The target is an esterase from Candidatus Peregrinibacteria, possibly a single domain of it.

Target sequence: MPTVFVFHGVGGHSKENWFPWLKDALGQEGYDVVVPDFPNPNHPVLSEWSDCFRQYDTLIDEHTVFVGHSLGGAFALRLLERMPRPIHACFLVASVCGVMGNQFDPEMKTFTEHPFDWETIRKKVKHISVVHSDNDPYIKLSQAEALAKNLGTTVTLVRGGGHLSASAGYTEFPLLLEQITATA

Starting nanobody, numbered sequentially along the chain: QVQLQESGGGLEQAGDSLRLSCAASGLISSIKMAGWFRQAPGKEREFVAYIFLSGSKTYYTNSVKGRFTISRDNAKNTVYLQMNSLKPEDTAVYYCARTDYYVKGKKPDDYDYWGQGTQVTVSS

The two are predicted to dock like this:
């Protein structure tokens, strides 16, 4: 069964939101799930997160799945730009994909300061999904629609999901589980 | 513009089984999720089960897990609730619900379309 990596956002950790729930639920489906605790999460630096992620290089293959929440989505995109071979799937959940126009932009600078190479990203993943809510307080739906367009897909729209985080009541995420297992 | 019709309710004894049906008509092509709710006398409408109509994953309130099964037949635009091992506390009006959106699915306000309800009564 493939390895699923779940990437947290700014100020995050492996035990927040729906991450433990998804790890358990996918584990029951036979997936191996890794949820890294990235360094200095309140002041994230792309190079530090990338260095941390290298410890998992031998686990990555054509069956690998990335799941990125918020800034973790931008990190997933940066990894895909540099992948030597394609992975199976990437799920971008309430994802950062550039300057968002909010108070967190300075903290996300190293992840977003250069344009994303969308053509390269599309070639590095077989299945890509953008999951976003209609009322995200930080990342406008129009930004998620632009992300999906650049990736050659459409948004899986959640009504009333906020940032798809624990503060919006997302400590479980059955839709995401359904979508990940549907790509198997 | 979506109309829902429940059927299959009735009077049962504890331990019996019953299958509820919910047929949908109208502009149904955009519907993402279907659910069942119930309302006992003097209580608020409570979540029973839901299903994603594009897949097969199902979710249940704890008191019905292992006894109730939600299922769908997309060709008939029908969603079912198979209710096994009925208990007197299952006595309620059962409502089917649908929505055009992906939602958390456990609150009545998550759903856009509702049936009129069907009575299930379970005697001890």

All structures and changes in binding described here are computational predictions, not measurements.

## Trial 1

Is predicted binding diminished in the Y101F/Y111G variant, compared with the reference (the best design so far, here the starting nanobody)?

Result: Yes, greatly, and both changes are dropped. In the reference's CDR3, Y101 rests against target R159 and Y111 grazes it. The variant loses a hydroxyl and a whole aromatic side chain, but it cannot be placed reliably on the target, so the cause is unresolved.

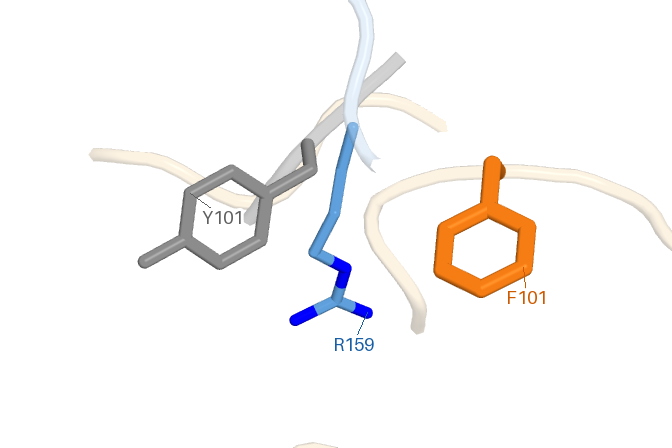
Y101F near target R159, overlaid on the reference pose, with the old side chain gray, the new one orange and target residues blue. Only one of the repeated predictions is pictured each time, with dashes for its possible hydrogen bonds; only those that persist from model to model count as bonds in the text.

## Trial 2

Is the K106Y/Y111Q version predicted to be a better binder than the reference?

Result: No, it is poorer, and the reference stays. CDR3's K106 forms a salt bridge with target E172, whereas the uncharged tyrosine only brushes target G169. Q111 makes no lasting contact, and binder T99 loses its hydrogen bond to target R159. Either change could be responsible.

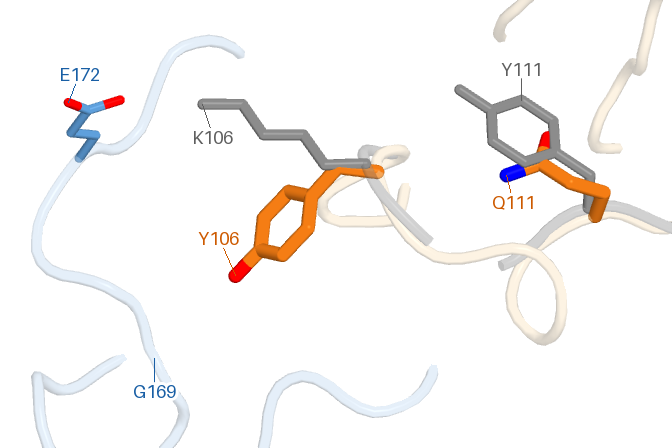
K106Y and Y111Q, with target G169 and E172.

## Trial 3

Do K57T and K104I compromise predicted binding?

Result: No, they improve it, and both enter the reference. In CDR2, K57 bridges to target E29 and lies along L177, E178 and T181. The shorter threonine gives these up, but keeps the backbone hydrogen bond to target E178 and adds a side-chain one. Neighboring binder S56 also bonds to E178.

In CDR3, I104 retains the lysine's contact with target Y170 and adds G169, suggesting that a nonpolar side chain suits this loop. The two changes share the credit.

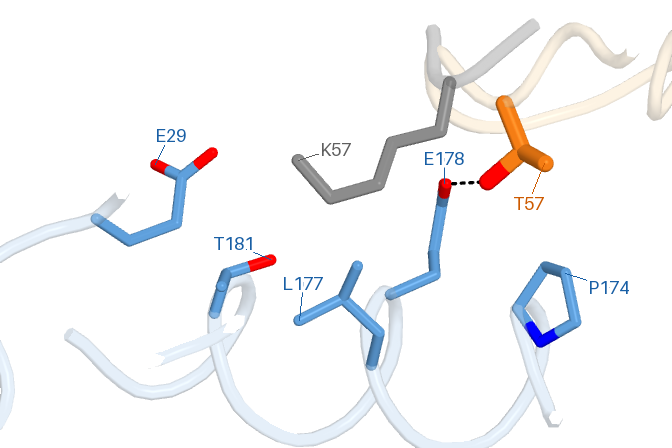
K57T, with target E29, P174, L177, E178 and T181.

## Trial 4

Is modelled binding diminished in the S56T/Y102A variant?

Result: Yes, sharply, and neither change is kept. Binder S56 has a backbone hydrogen bond to target E178, while CDR3's Y102 lies against target L175 and pairs backbone to backbone with R159. Losing the ring may unsettle that pairing, or threonine may crowd CDR2. No dependable pose emerges to distinguish these ideas.

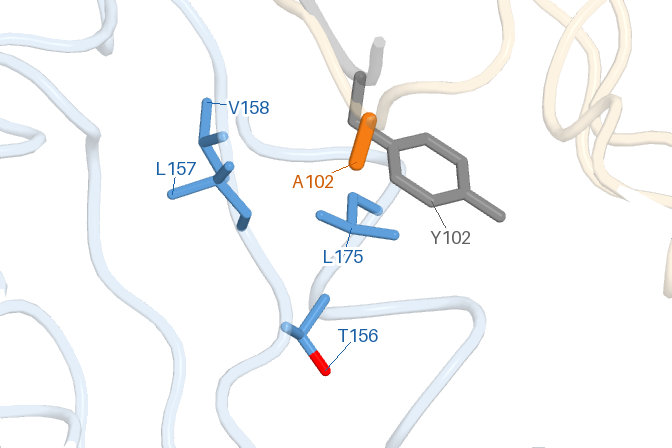
Y102A, with target T156, L157, V158 and L175.

## Trial 5

Is the F52L version expected to bind better than the reference?

Result: Yes, it is the better binder in the model and becomes the reference. CDR2's F52 touches P174 and L175 on a target helix, while leucine touches L175 and E178. Binder S54 gains a hydrogen bond to E178, and binder T57 settles against P174 and E178. The smaller hydrophobic side chain probably lets the loop sit more snugly on the helix.

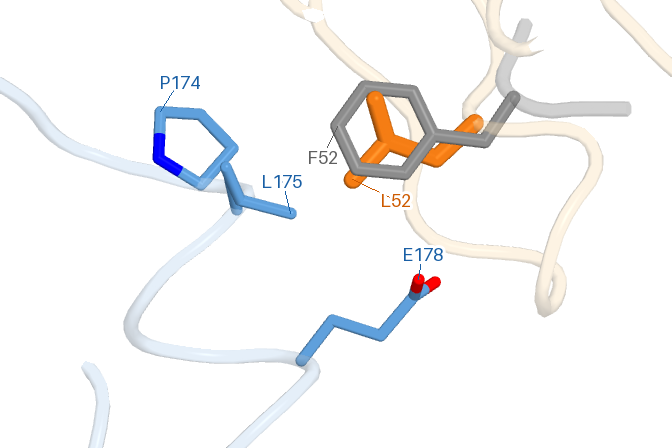
F52L, with target P174, L175 and E178.

## Trial 6

Do D100E and K106Y compromise predicted binding?

Result: No, the variant about matches the reference, which is retained. Neither acid at CDR3 position 100 engages the target steadily. Y106 again trades the salt bridge to target E172 for a light touch on G169, and binder V103 loses contact with target R159. The salt bridge therefore seems dispensable in this background.

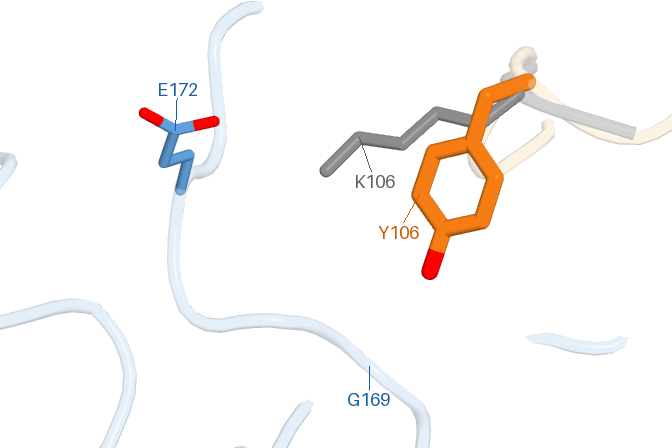
K106Y, with target G169 and E172.

## Trial 7

Is predicted binding diminished by D100E alone?

Result: No, it is essentially unchanged, and D100 stays. Glutamate extends the side chain with the same charge but still finds no target partner. This suggests that D100E is not masking a large cost of K106Y in trial 6.

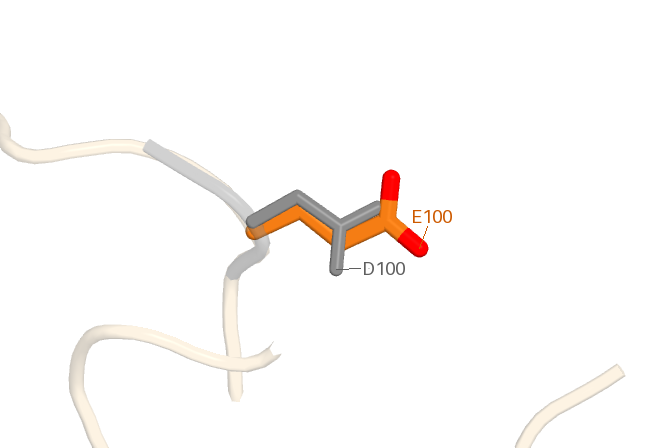
D100E, with no target residue near enough to draw.

## Trial 8

Is the Y50M/S56K version a better binder in the model?

Result: No, it is far poorer and is set aside. In CDR2, M50 makes fuller contact with target P174 than tyrosine does, and K56 keeps the backbone hydrogen bond to target E178. These contacts do not explain the drop. Notably, the lysine forms no salt bridge despite the nearby acid.

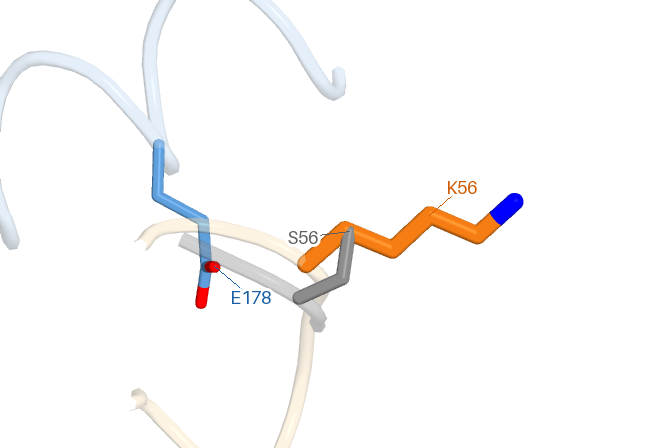
S56K, with target E178.

## Trial 9

Do L52F and I104A compromise predicted binding?

Result: Yes, severely, so L52 and I104 remain. Phenylalanine adds target P174 to leucine's contacts, but binder S54 loses its hydrogen bond to target E178, mirroring trial 5. I104 lies against target G169 and Y170, with a backbone hydrogen bond to Y170, whereas alanine hardly reaches that residue. Both changes plausibly contribute.

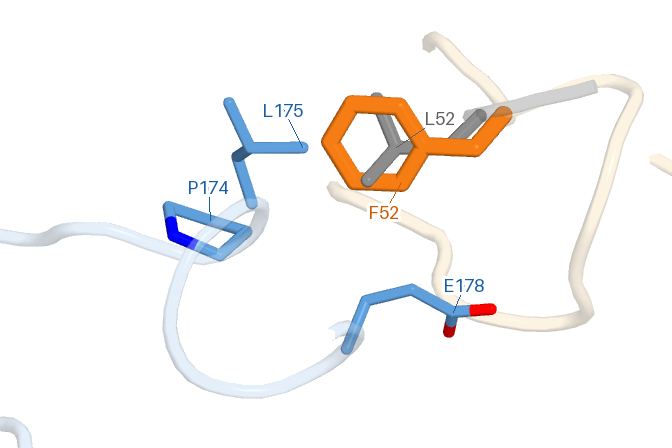
L52F, with target P174, L175 and E178.

## Trial 10

Is computed binding diminished in the S56Y/T57D variant?

Result: Yes, by a wide margin, and both changes are discarded. Y56 preserves the backbone hydrogen bond to target E178. D57, however, loses threonine's hydrogen bonds to E178 and its contact with target P174, and brings a negative charge close to the glutamate. Repulsion is a likely cause, though the bulky tyrosine may add to it.

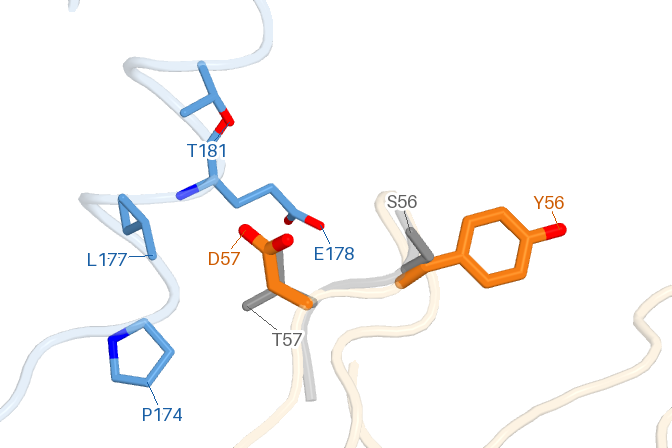
T57D and S56Y, with target P174, L177, E178 and T181.

## Trial 11

Is the S54G/Y111D version predicted to outperform the reference?

Result: No, it is much poorer, and the reference stands. Glycine removes the hydroxyl with which binder S54 bonds to target E178, and aspartate replaces a ring that skims target R159. An acid might seem a good partner for arginine, but the variant's placement is too uncertain to show such a pairing or to assign blame.

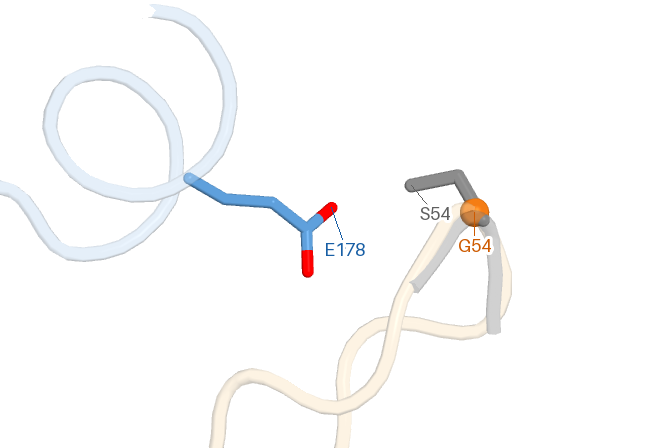
S54G near target E178, overlaid on the reference pose.

## Trial 12

Do V103Y and I104V compromise modelled binding?

Result: Yes, heavily, and neither is carried forward. Y103 touches target R159 as valine does, while V104 holds on to target Y170 but loses G169. Elsewhere in CDR3, T99 and D110 lose their hydrogen bonds to R159, and D112 loses its salt bridge to it. The larger ring may disrupt this network, although its effect is not isolated.

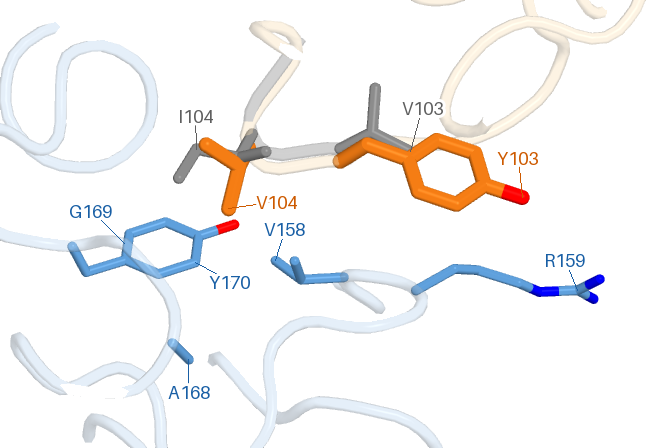
I104V and V103Y, with target V158, R159, A168, G169 and Y170.

## Trial 13

Is predicted binding diminished in the Y102R/Y111F variant?

Result: Yes, greatly, and the reference is unchanged. Binder Y102 covers target T156, V158 and L175 and shares a backbone hydrogen bond with R159. Arginine would put a charge on this largely nonpolar patch, while F111 merely lacks a hydroxyl at the edge of R159. Y102R is the likelier culprit, but there is no trustworthy pose to confirm it.

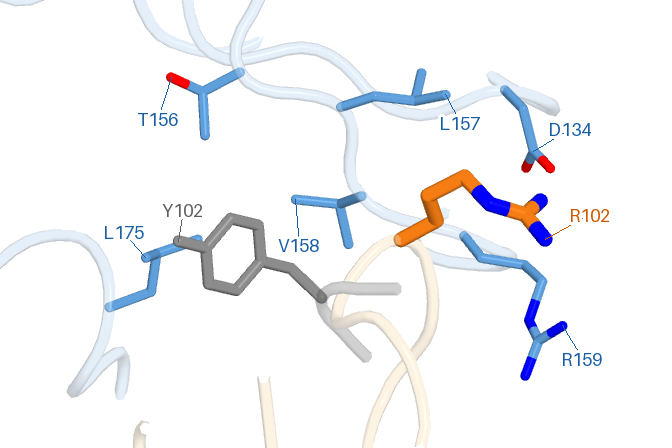
Y102R overlaid on the reference pose, with target D134, T156, L157, V158, R159 and L175.

## Trial 14

Is the K107R version expected to be a better binder?

Result: No, the two are on par in the model, and K107 stays. The change preserves the positive charge at a CDR3 position where neither side chain makes sustained contact with the target.

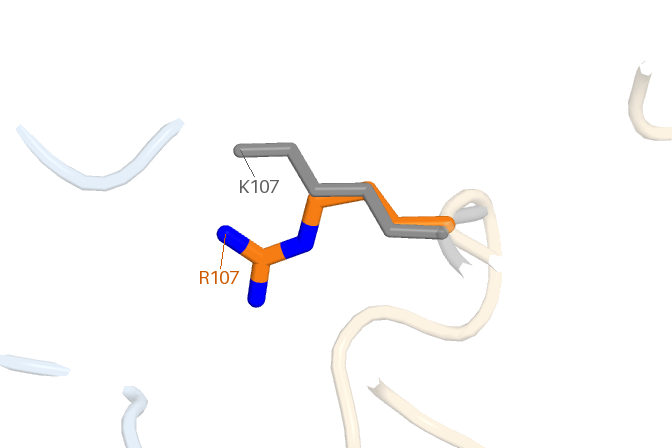
K107R, with no target residue close enough to show.

## Trial 15

Do Y102Q and Y111E compromise predicted binding?

Result: Yes, severely, and both are dropped. Polar glutamine replaces the ring covering target T156, V158 and L175, and glutamate replaces the ring beside target R159. The model finds no convincing pose, as with the earlier replacements of binder Y102. That pattern suggests the ring matters, though each replacement comes with a second change.

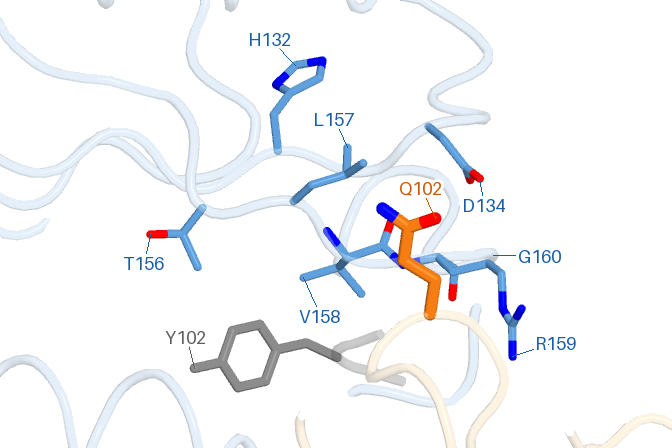
Y102Q overlaid on the reference pose, with target H132, D134, T156, L157, V158, R159 and G160.

## Trial 16

Is predicted binding diminished in the I28T/S56G variant?

Result: No, it is enhanced, and both changes are kept. CDR1 position 28 has no steady target contact before or after. G56 retains the backbone hydrogen bond to target E178, and binder Y50 now rests against target P174. Glycine's flexibility may help CDR2 fit the helix, but a contribution from I28T cannot be excluded.

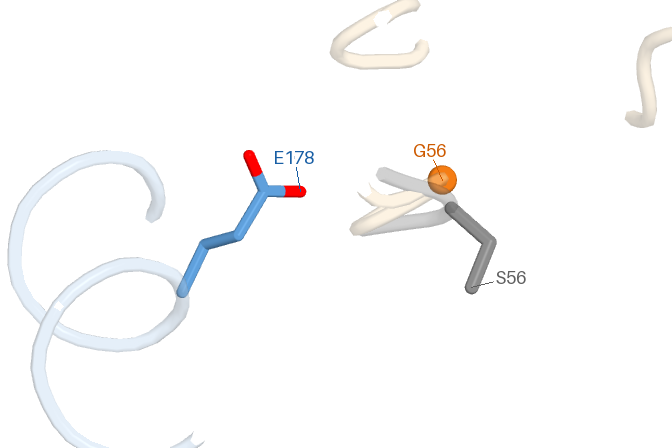
S56G, with target E178.

## What the predictions favor

The best design overall carries I28T, F52L, S56G, K57T and K104I. It has a confidently modelled interface and is predicted to bind far better than the starting nanobody.

Final sequence: QVQLQESGGGLEQAGDSLRLSCAASGLTSSIKMAGWFRQAPGKEREFVAYILLSGGTTYYTNSVKGRFTISRDNAKNTVYLQMNSLKPEDTAVYYCARTDYYVIGKKPDDYDYWGQGTQVTVSS

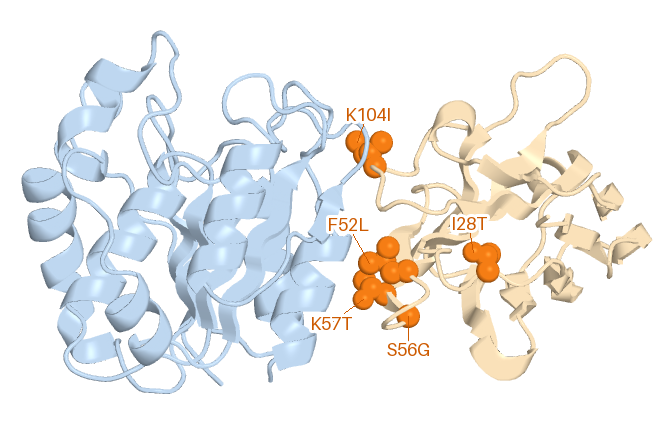
The final complex, with the target pale blue, the binder pale orange and side chains that differ from the start as orange spheres.

On the target helix bearing P174, L175 and E178, the predictions favor a compact CDR2. Leucine suits binder position 52 better than phenylalanine, with Y50 and Y59 resting against P174. Target E178 takes hydrogen bonds from the small hydroxyl side chains of binder S54 and T57 and from the backbone at positions 55 to 57. An acid at 57 or a residue larger than serine at 56 appears only in much poorer variants, always alongside another change.

On the target strand and adjoining loops, the predictions favor keeping the aromatic binder Y102 over T156, V158 and L175, and a hydrophobic I104 against G169 and Y170. Target R159 is best left surrounded by binder Y101 and V103, hydrogen bonds from T99, Y102 and D110, and the acidic D112. Paired changes also caution against enlarging binder position 103, shrinking 104 or replacing Y111. The salt bridge from binder K106 to target E172 appears less important, and conservative changes at binder positions 100 and 107 make little predicted difference.